# Shaping a nanobody against an archaeal VapC ribonuclease

Our target was an archaeal PIN domain ribonuclease of the VapC toxin family: MRFLDANIFIYAYYKPKRELTEEQKIMKERAKEIVRRINDGEEVITTVVHISEVCNILKRAMKLHDLQTFLIGLYSMDNVKIVDVSENLYFTAIGLMDEFKLDPNDCLAVLVMEKESINEIYTFDKGFDNVSWIKRLP

Our starting binder was this nanobody: QVQLVESGGGLVRTGGSLRLSCAASGSVSRISLFKWYRQAPGLQREWIATITSNGKTLYASSVEGRFTGSRENEETVYLYLNNLEPEDTAVYYCEVIEAFIFVSYWGQGTQVTVSS

In silico complex, binder last:
Amino acid sequence: MRFLDANIFIYAYYKPKRELTEEQKIMKERAKEIVRRINDGEEVITTVVHISEVCNILKRAMKLHDLQTFLIGLYSMDNVKIVDVSENLYFTAIGLMDEFKLDPNDCLAVLVMEKESINEIYTFDKGFDNVSWIKRLP
Amino acid sequence: QVQLVESGGGLVRTGGSLRLSCAASGSVSRISLFKWYRQAPGLQREWIATITSNGKTLYASSVEGRFTGSRENEETVYLYLNNLEPEDTAVYYCEVIEAFIFVSYWGQGTQVTVSS
């Protein structure tokens, strides 16, 4: 099981106005492949906070109806575990920002991965390389 | 390719009940959602319920508490219509959706008529 960061869906679905660089095209294709694997039954874990992050970005790139369809579809998959986030859990994540040099949502991902004994994350955020036991994918 | 068969509509008295069904066939393994809509004469189509492939349910406020959706199996969902009133008279439609590729399929609709 791998942790699913919000930027996988953002790279897969966001269509910027500008021409993508070759590196950006490769990243988008890798994100689409990860989405296909999840759609085909690969087990992943994320949090309600990460889903909110996806919503806040993708609402600018698609109609609200399509965003709703996507979000409800994500909740409809038994292979996608969505973890609740309490006030105390998020406060703990905030407290780790200086130690990990990560923003609060990334620290939250680290906490959930530790609790669930998960060491691999789907993300393009190189900041996770600051956490020695985490393997960043792709 | 997905095909849909809706059934269970008909004429019922005020206060009565009906069970609608939506049965999908073909390439059903990627169906994420079943949605129910209705369209009364002269009105726009109204969403009323969503049943996910894993059995989660959502309802419009206009029908919550009176209508209940359930999943029979991977291909079939039901909508139980209880305490029907004349304003529930409409054509009821099912939509099935492959959410991650934004592909949807629609049935032909089933007529529900509620008499006084």
């Amino acid at each position: 099981m791998r942790f699913l960061d919000a930027n996988i869906f953002i790279y897969a679905y966001y269509k910027p106005k500008r021409e993508l660089t070759e590196e950006q095209k490769i990243m988008k294709e890798r994100a689409k492949e990860i989405v296909r694997r999840i759609n085909d039954g690969e087990e992943v874990i994320t949090t309600v906070v990460h889903i909110s992050e996806v919503c806040n970005i993708l609402k600018r790139a698609m109609k609200l109806h399509d965003l709703q369809t996507f979000l409800i579809g994500l909740y409809s998959m038994d292979n996608v575990k969505i973890v609740d986030v309490s006030e105390n859990l998020y406060f703990t994540a905030i407290g780790l920002m200086d130690e990990f040099k990560l923003d609060p949502n990334d620290c939250l991902a680290v906490l959930v991965m530790e609790k669930e004994s998960i060491n691999e994350i789907y993300t393009f955020d190189k900041g996770f390389d600051n956490v020695s036991w985490i393997k960043r994918l792709p | 390719q997905v095909q849909l068969v809706e059934s269970g509509g008909g004429l019922v008295r005020t206060g009565g009940s009906l069970r609608l069904s939506c049965a999908a066939s073909g390439s059903v393994s990627r169906i994420s959602l079943f949605k129910w809509y209705r369209q009364a004469p002269g009105l726009q189509r109204e969403w009323i319920a969503t049943i996910t492939s894993n059995g989660k349910t959502l309802y419009a406020s206009s029908v919550e508490g009176r209508f209940t959706g359930s999943r029979e199996n991977e291909e079939t969902v039901y909508l139980y219509l209880n305490n029907l009133e004349p304003e529930d008279t409409a054509v009821y439609y099912c939509e099935v959706i492959e959410a991650f590729i934004f592909v949807s399929y629609w049935g032909q609709g089933t007529q529900v008529t509620v008499s006084s």

Let's look at the site, numbering each chain sequentially rather than by an antibody scheme. The target surface was mostly helical. In the binder's CDR3 loop, F100 sat in a largely hydrophobic patch formed by target V35, N39, F70, L74 and M77, while CDR2 made hydrogen bonds around target S76.

Every structure and binding outcome here was computed, and none was measured. Each mutant was built on, and compared with, the best design so far, which we'll call the template.

## 1. R30→N and A99→W

R30, in CDR1, grazed target N39 and D40, while A99, in CDR3, rested against target T69. The mutant was predicted to be deleterious. It had no reliable pose, perhaps because tryptophan needed far more room than alanine.

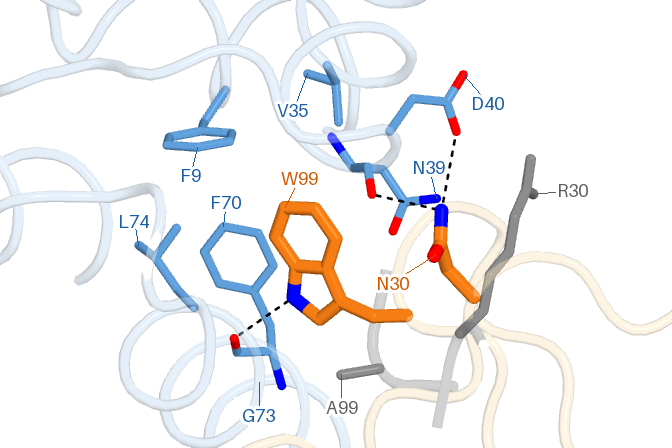
A99→W and R30→N near target N39, D40, F70 and G73, with old side chains gray, new ones orange and target residues blue. Throughout, dashed lines are the polar contacts of just the one model drawn; some don't hold up in repeat predictions, and the text doesn't count them.

## 2. R30→H and F100→Y

Here histidine replaced the lightly engaged R30, and F100 gained a hydroxyl in the hydrophobic patch. The pair was predicted to be deleterious, leaving the binder's placement uncertain. Burying a hydroxyl without a partner is costly, which may have contributed.

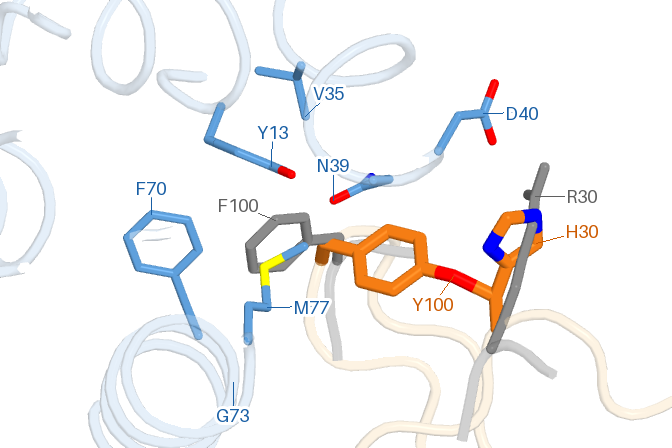
F100→Y and R30→H near target Y13, V35, N39 and M77.

## 3. S32→D and F100→D

S32, in CDR1, had no consistent contact, whereas F100 filled the patch. Making both aspartate was predicted to be deleterious. No convincing complex emerged, plausibly because a carboxylate gives up water so reluctantly.

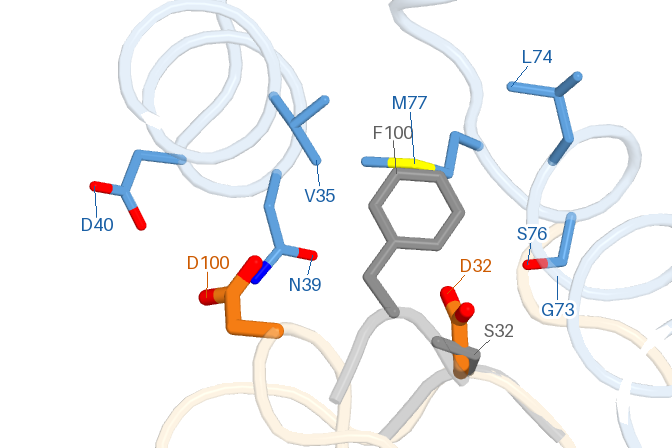
F100→D and S32→D laid onto the template's pose, near target V35, L74 and M77.

## 4. R30→K and F102→Y

Lysine kept the charge of R30 near target D40, and tyrosine replaced CDR3's F102, which touched target Y13, D66 and F70. The prediction was deleterious. Without a dependable pose, contacts could not explain why.

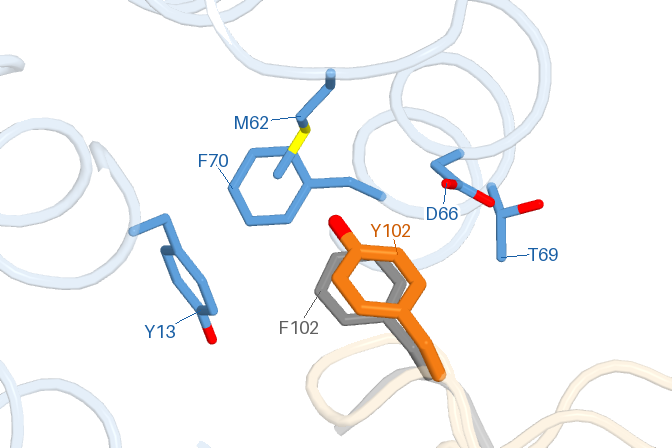
F102→Y near target Y13, D66 and F70.

## 5. R30→M and F100→R

This mutant removed a positive charge beside target D40 and added one where F100 met the patch. It was predicted to be deleterious and could not be placed reliably. Arginine probably suited those nonpolar neighbours poorly.

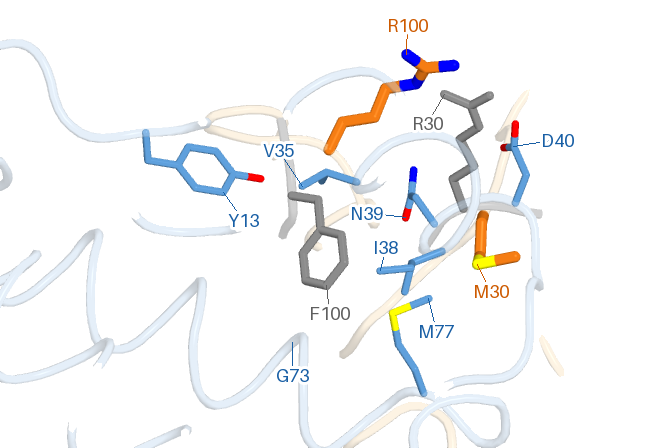
F100→R and R30→M laid onto the template's pose, near target V35, N39 and M77.

## 6. K35→N and A99→L

K35, in CDR1, brushed target H65, Q68 and T69, and A99 also touched T69. The substitutions were predicted to be deleterious. The pose was unresolved, though crowding at binder position 99 was again a possibility.

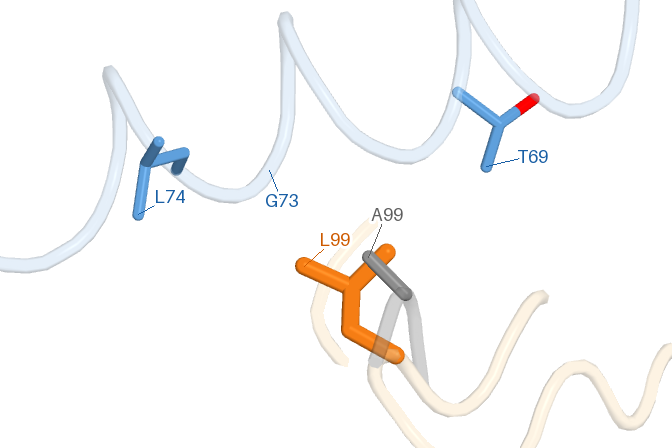
A99→L near target T69, G73 and L74.

## 7. E98→N and I101→M

Neither of these CDR3 residues had a lasting contact with the target. Replacing them was predicted to be beneficial, and this mutant became the template.

Binder N98 now hydrogen-bonded to target N39, and M101 lay against target V35, R36 and N39. Binder F100 also reached target I38, while F102 lost target D66. A neutral amide and a flexible nonpolar chain seem to have extended the interface, although we cannot divide the credit.

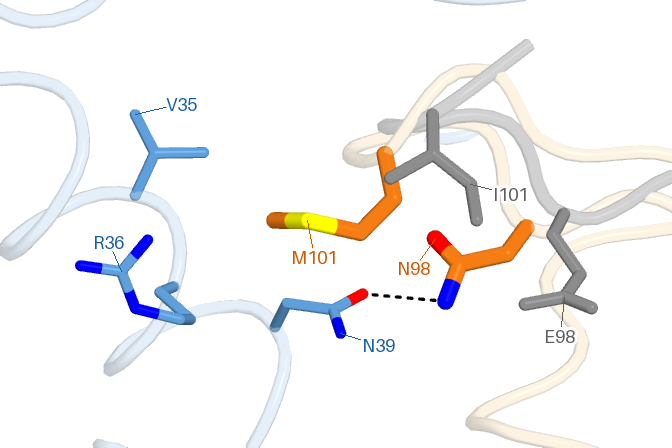
I101→M and E98→N near target V35, R36 and N39.

## 8. N98→R and F102→L

N98 held that new hydrogen bond, and F102 now touched target Y13, M62 and F70. This mutant was predicted to be strongly deleterious, with no trustworthy pose. Arginine may have been too long to replace the amide, and losing the ring may have added to the cost.

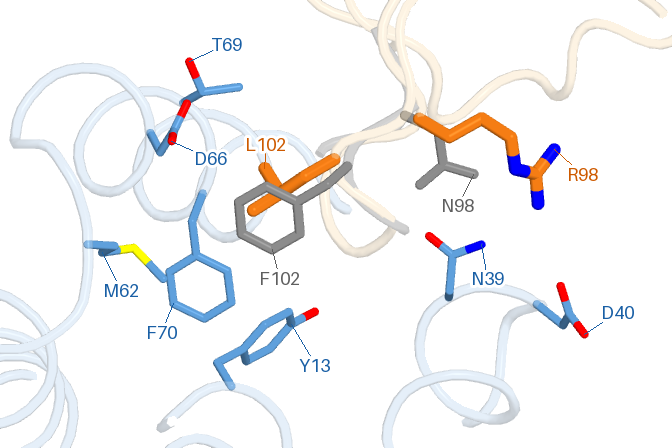
F102→L and N98→R near target Y13, N39, M62 and F70.

## 9. R30→L and T52→F

In this template, R30 leaned on target M77, and CDR2's T52 on target S76. The prediction was strongly deleterious. No clear pose remained, so we can only suspect the lost charge or crowding by the new ring.

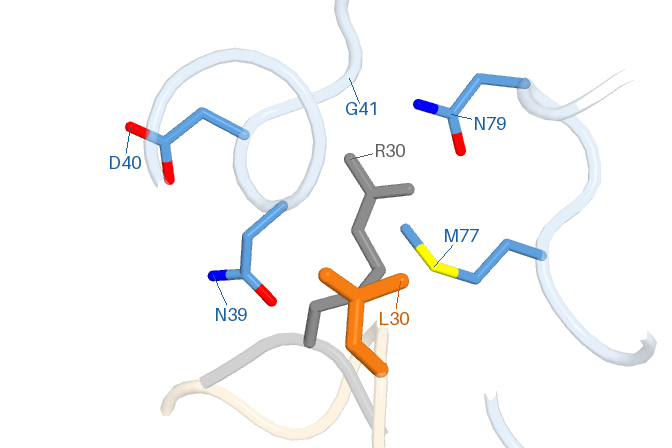
R30→L near target N39, M77 and N79.

## 10. K35→H and F100→L

K35 now hydrogen-bonded to target T69, while F100 touched target F9, V35, I38, N39, F70, L74 and M77. The pair was predicted to be beneficial, and both substitutions were carried forward.

Binder H35 kept the hydrogen bond and added packing against target H65 and T69. L100 retained target V35, I38, N39 and M77, along with a backbone hydrogen bond to target Y13. Elsewhere, binder R30 gained a salt bridge to target D78 and I31 met target N39 and M77, while N54 lost its bond to the backbone of target Y75. Perhaps histidine's ring and the smaller leucine together let CDR1 settle closer.

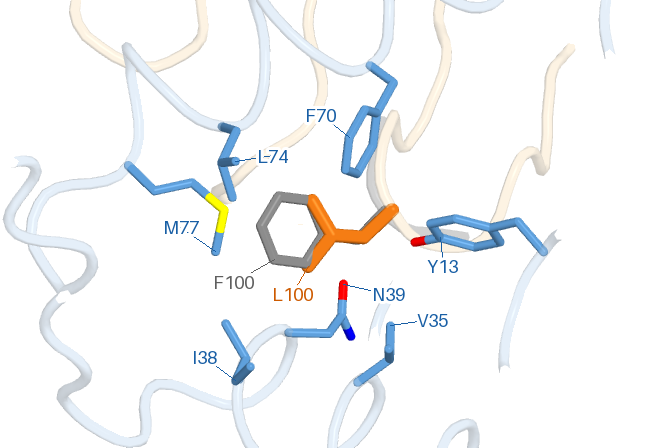
F100→L near target V35, I38, F70 and M77.

## 11. L58→I and F102→R

L58, in CDR2, touched target I72, and F102 touched target Y13, M62 and F70. The mutant was predicted to be neutral, so the template stayed. I58 preserved its contact, and R102 kept target Y13 and M62 but lost F70. Arginine's long stem apparently could do some of the ring's packing.

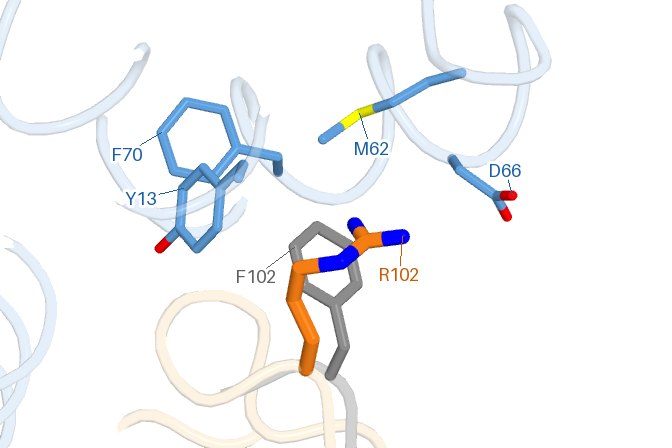
F102→R near target Y13, M62, D66 and F70.

## 12. R30→K and L100→D

R30 paired with target D78, and L100 occupied the hydrophobic patch. These substitutions were predicted to be strongly deleterious and gave no credible pose. Since lysine preserved the charge, aspartate in the patch was the likelier cause.

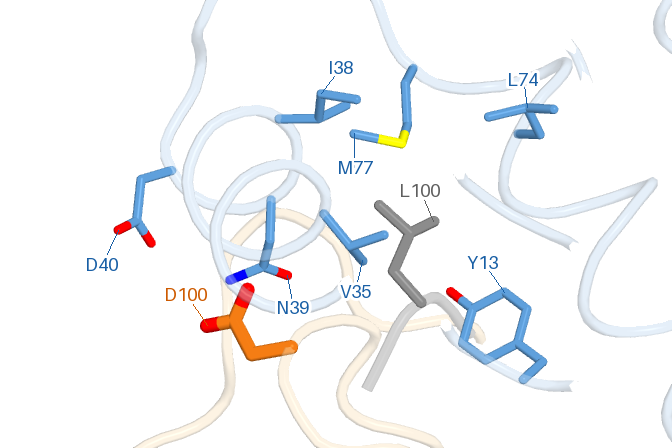
L100→D laid onto the template's pose, near target V35, I38 and M77.

## 13. I31→F and A99→P

I31, in CDR1, lay against target N39 and M77, and A99 against target T69. This mutant was predicted to be beneficial and took over as the template.

F31 kept both contacts and reached the target's loop residues G41 and N79. P99 touched target T69 and G73, and L100 gained target F70. The broad ring probably covered more surface, while compact proline may have stiffened CDR3, but neither was tested alone.

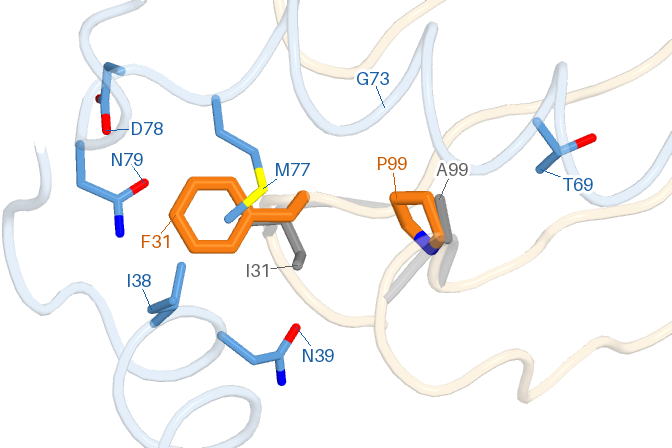
I31→F and A99→P near target N39, T69, G73 and N79.

## 14. L33→T and P99→T

L33, in CDR1, covered target T69 and I72, beside P99 on target T69 and G73. The two threonines were predicted to be strongly deleterious.

T33 only grazed target G73, T99 met target F70 and G73, and binder H35 lost its hold on target H65 and T69. Packing along this helix seems to have mattered more than the gains elsewhere, which included binder L100 reaching target F9.

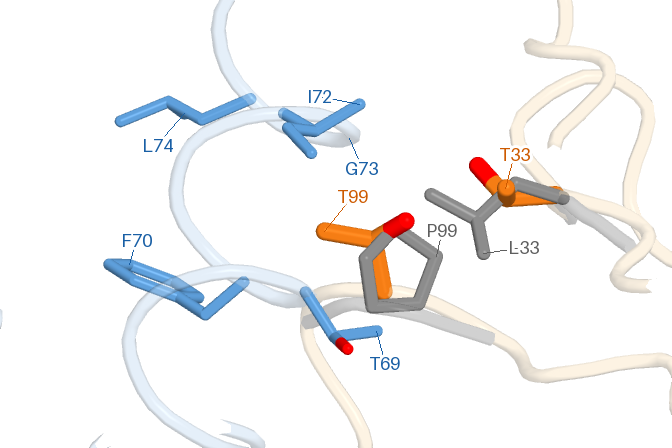
P99→T and L33→T near target T69, I72 and G73.

## 15. R30→E and F102→Y

R30 formed the salt bridge to target D78, and F102 touched target Y13, D66 and F70. The prediction was deleterious. E30 put a negative charge beside that aspartate, so repulsion was a likely cause. Y102 touched target Y13 and M62 and hydrogen-bonded to the backbone of target D66, but gave up F70.

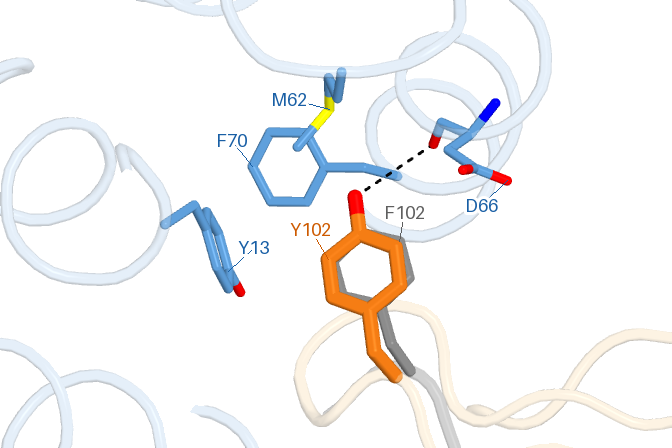
F102→Y near target Y13, M62, D66 and F70.

## 16. L100→S and M101→R

L100 sat in the patch, with M101 alongside on target N39. Replacing them was predicted to be strongly deleterious. The pose became uncertain, plausibly because small, polar serine could not fill the patch, though arginine may share the blame.

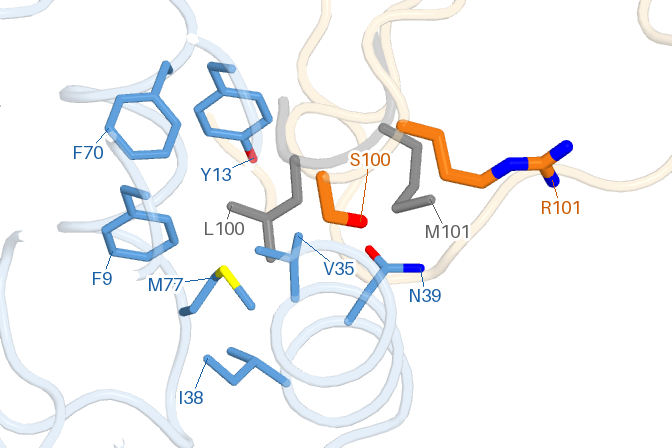
L100→S and M101→R laid onto the template's pose, near target V35, I38, N39 and F70.

## 17. F31→A and T52→R

F31 spanned target N39, G41, M77 and N79, while T52 skimmed target I72 and S76. The mutant was predicted to be strongly deleterious.

A31 retained only target M77. R52 packed against target I72 and S76, hydrogen-bonding to S76 and the Y75 backbone, but binder H35 and W47 lost their packing on target H65. The new bonds apparently could not repay the lost packing.

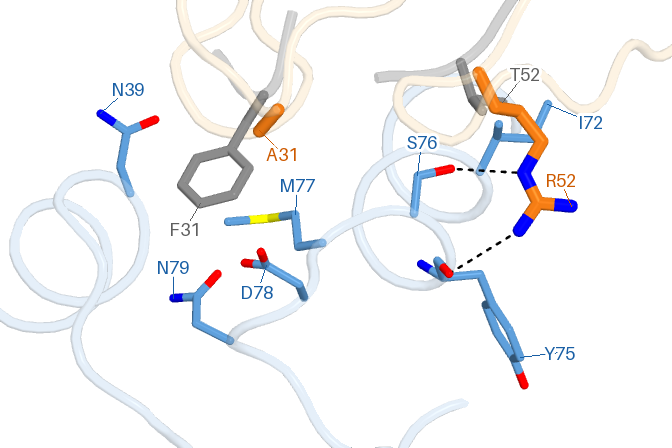
F31→A and T52→R near target N39, I72, S76 and M77.

## What this target wants

The best design was mutant 13, predicted to be far better than the start. It carried I31→F, K35→H, E98→N, A99→P, F100→L and I101→M.

Its sequence was: QVQLVESGGGLVRTGGSLRLSCAASGSVSRFSLFHWYRQAPGLQREWIATITSNGKTLYASSVEGRFTGSRENEETVYLYLNNLEPEDTAVYYCEVINPLMFVSYWGQGTQVTVSS

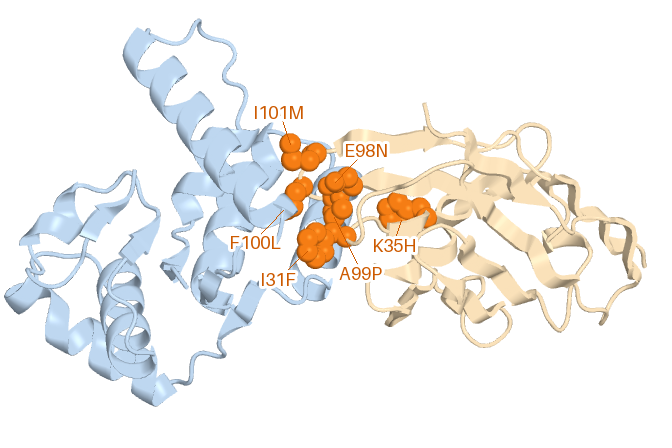
The final complex, with the target pale blue, the binder pale orange and side chains that differ from the start as orange spheres.

So what should we take away? Substitutions always came in pairs, so each lesson about a single position is an inference.

In CDR3, the predictions favored a nonpolar side chain such as leucine at 100, facing target V35, I38, F70 and M77. Around it, they favored compact proline at 99, with asparagine at 98 and methionine at 101 meeting target N39. Phenylalanine stayed at 102 against target Y13, although arginine appeared tolerable.

In CDR1, they favored arginine at 30 opposite target D78, an aromatic ring at 31, and leucine at 33 with histidine at 35 along the target helix bearing H65, T69 and I72. The binder's framework Y37 and W47 also met target H65, while CDR2 held target S76.

They disfavored polar or charged side chains at binder position 100, negative charge at 30, bulk at 99 and possibly 52, and smaller side chains at 31 or 33.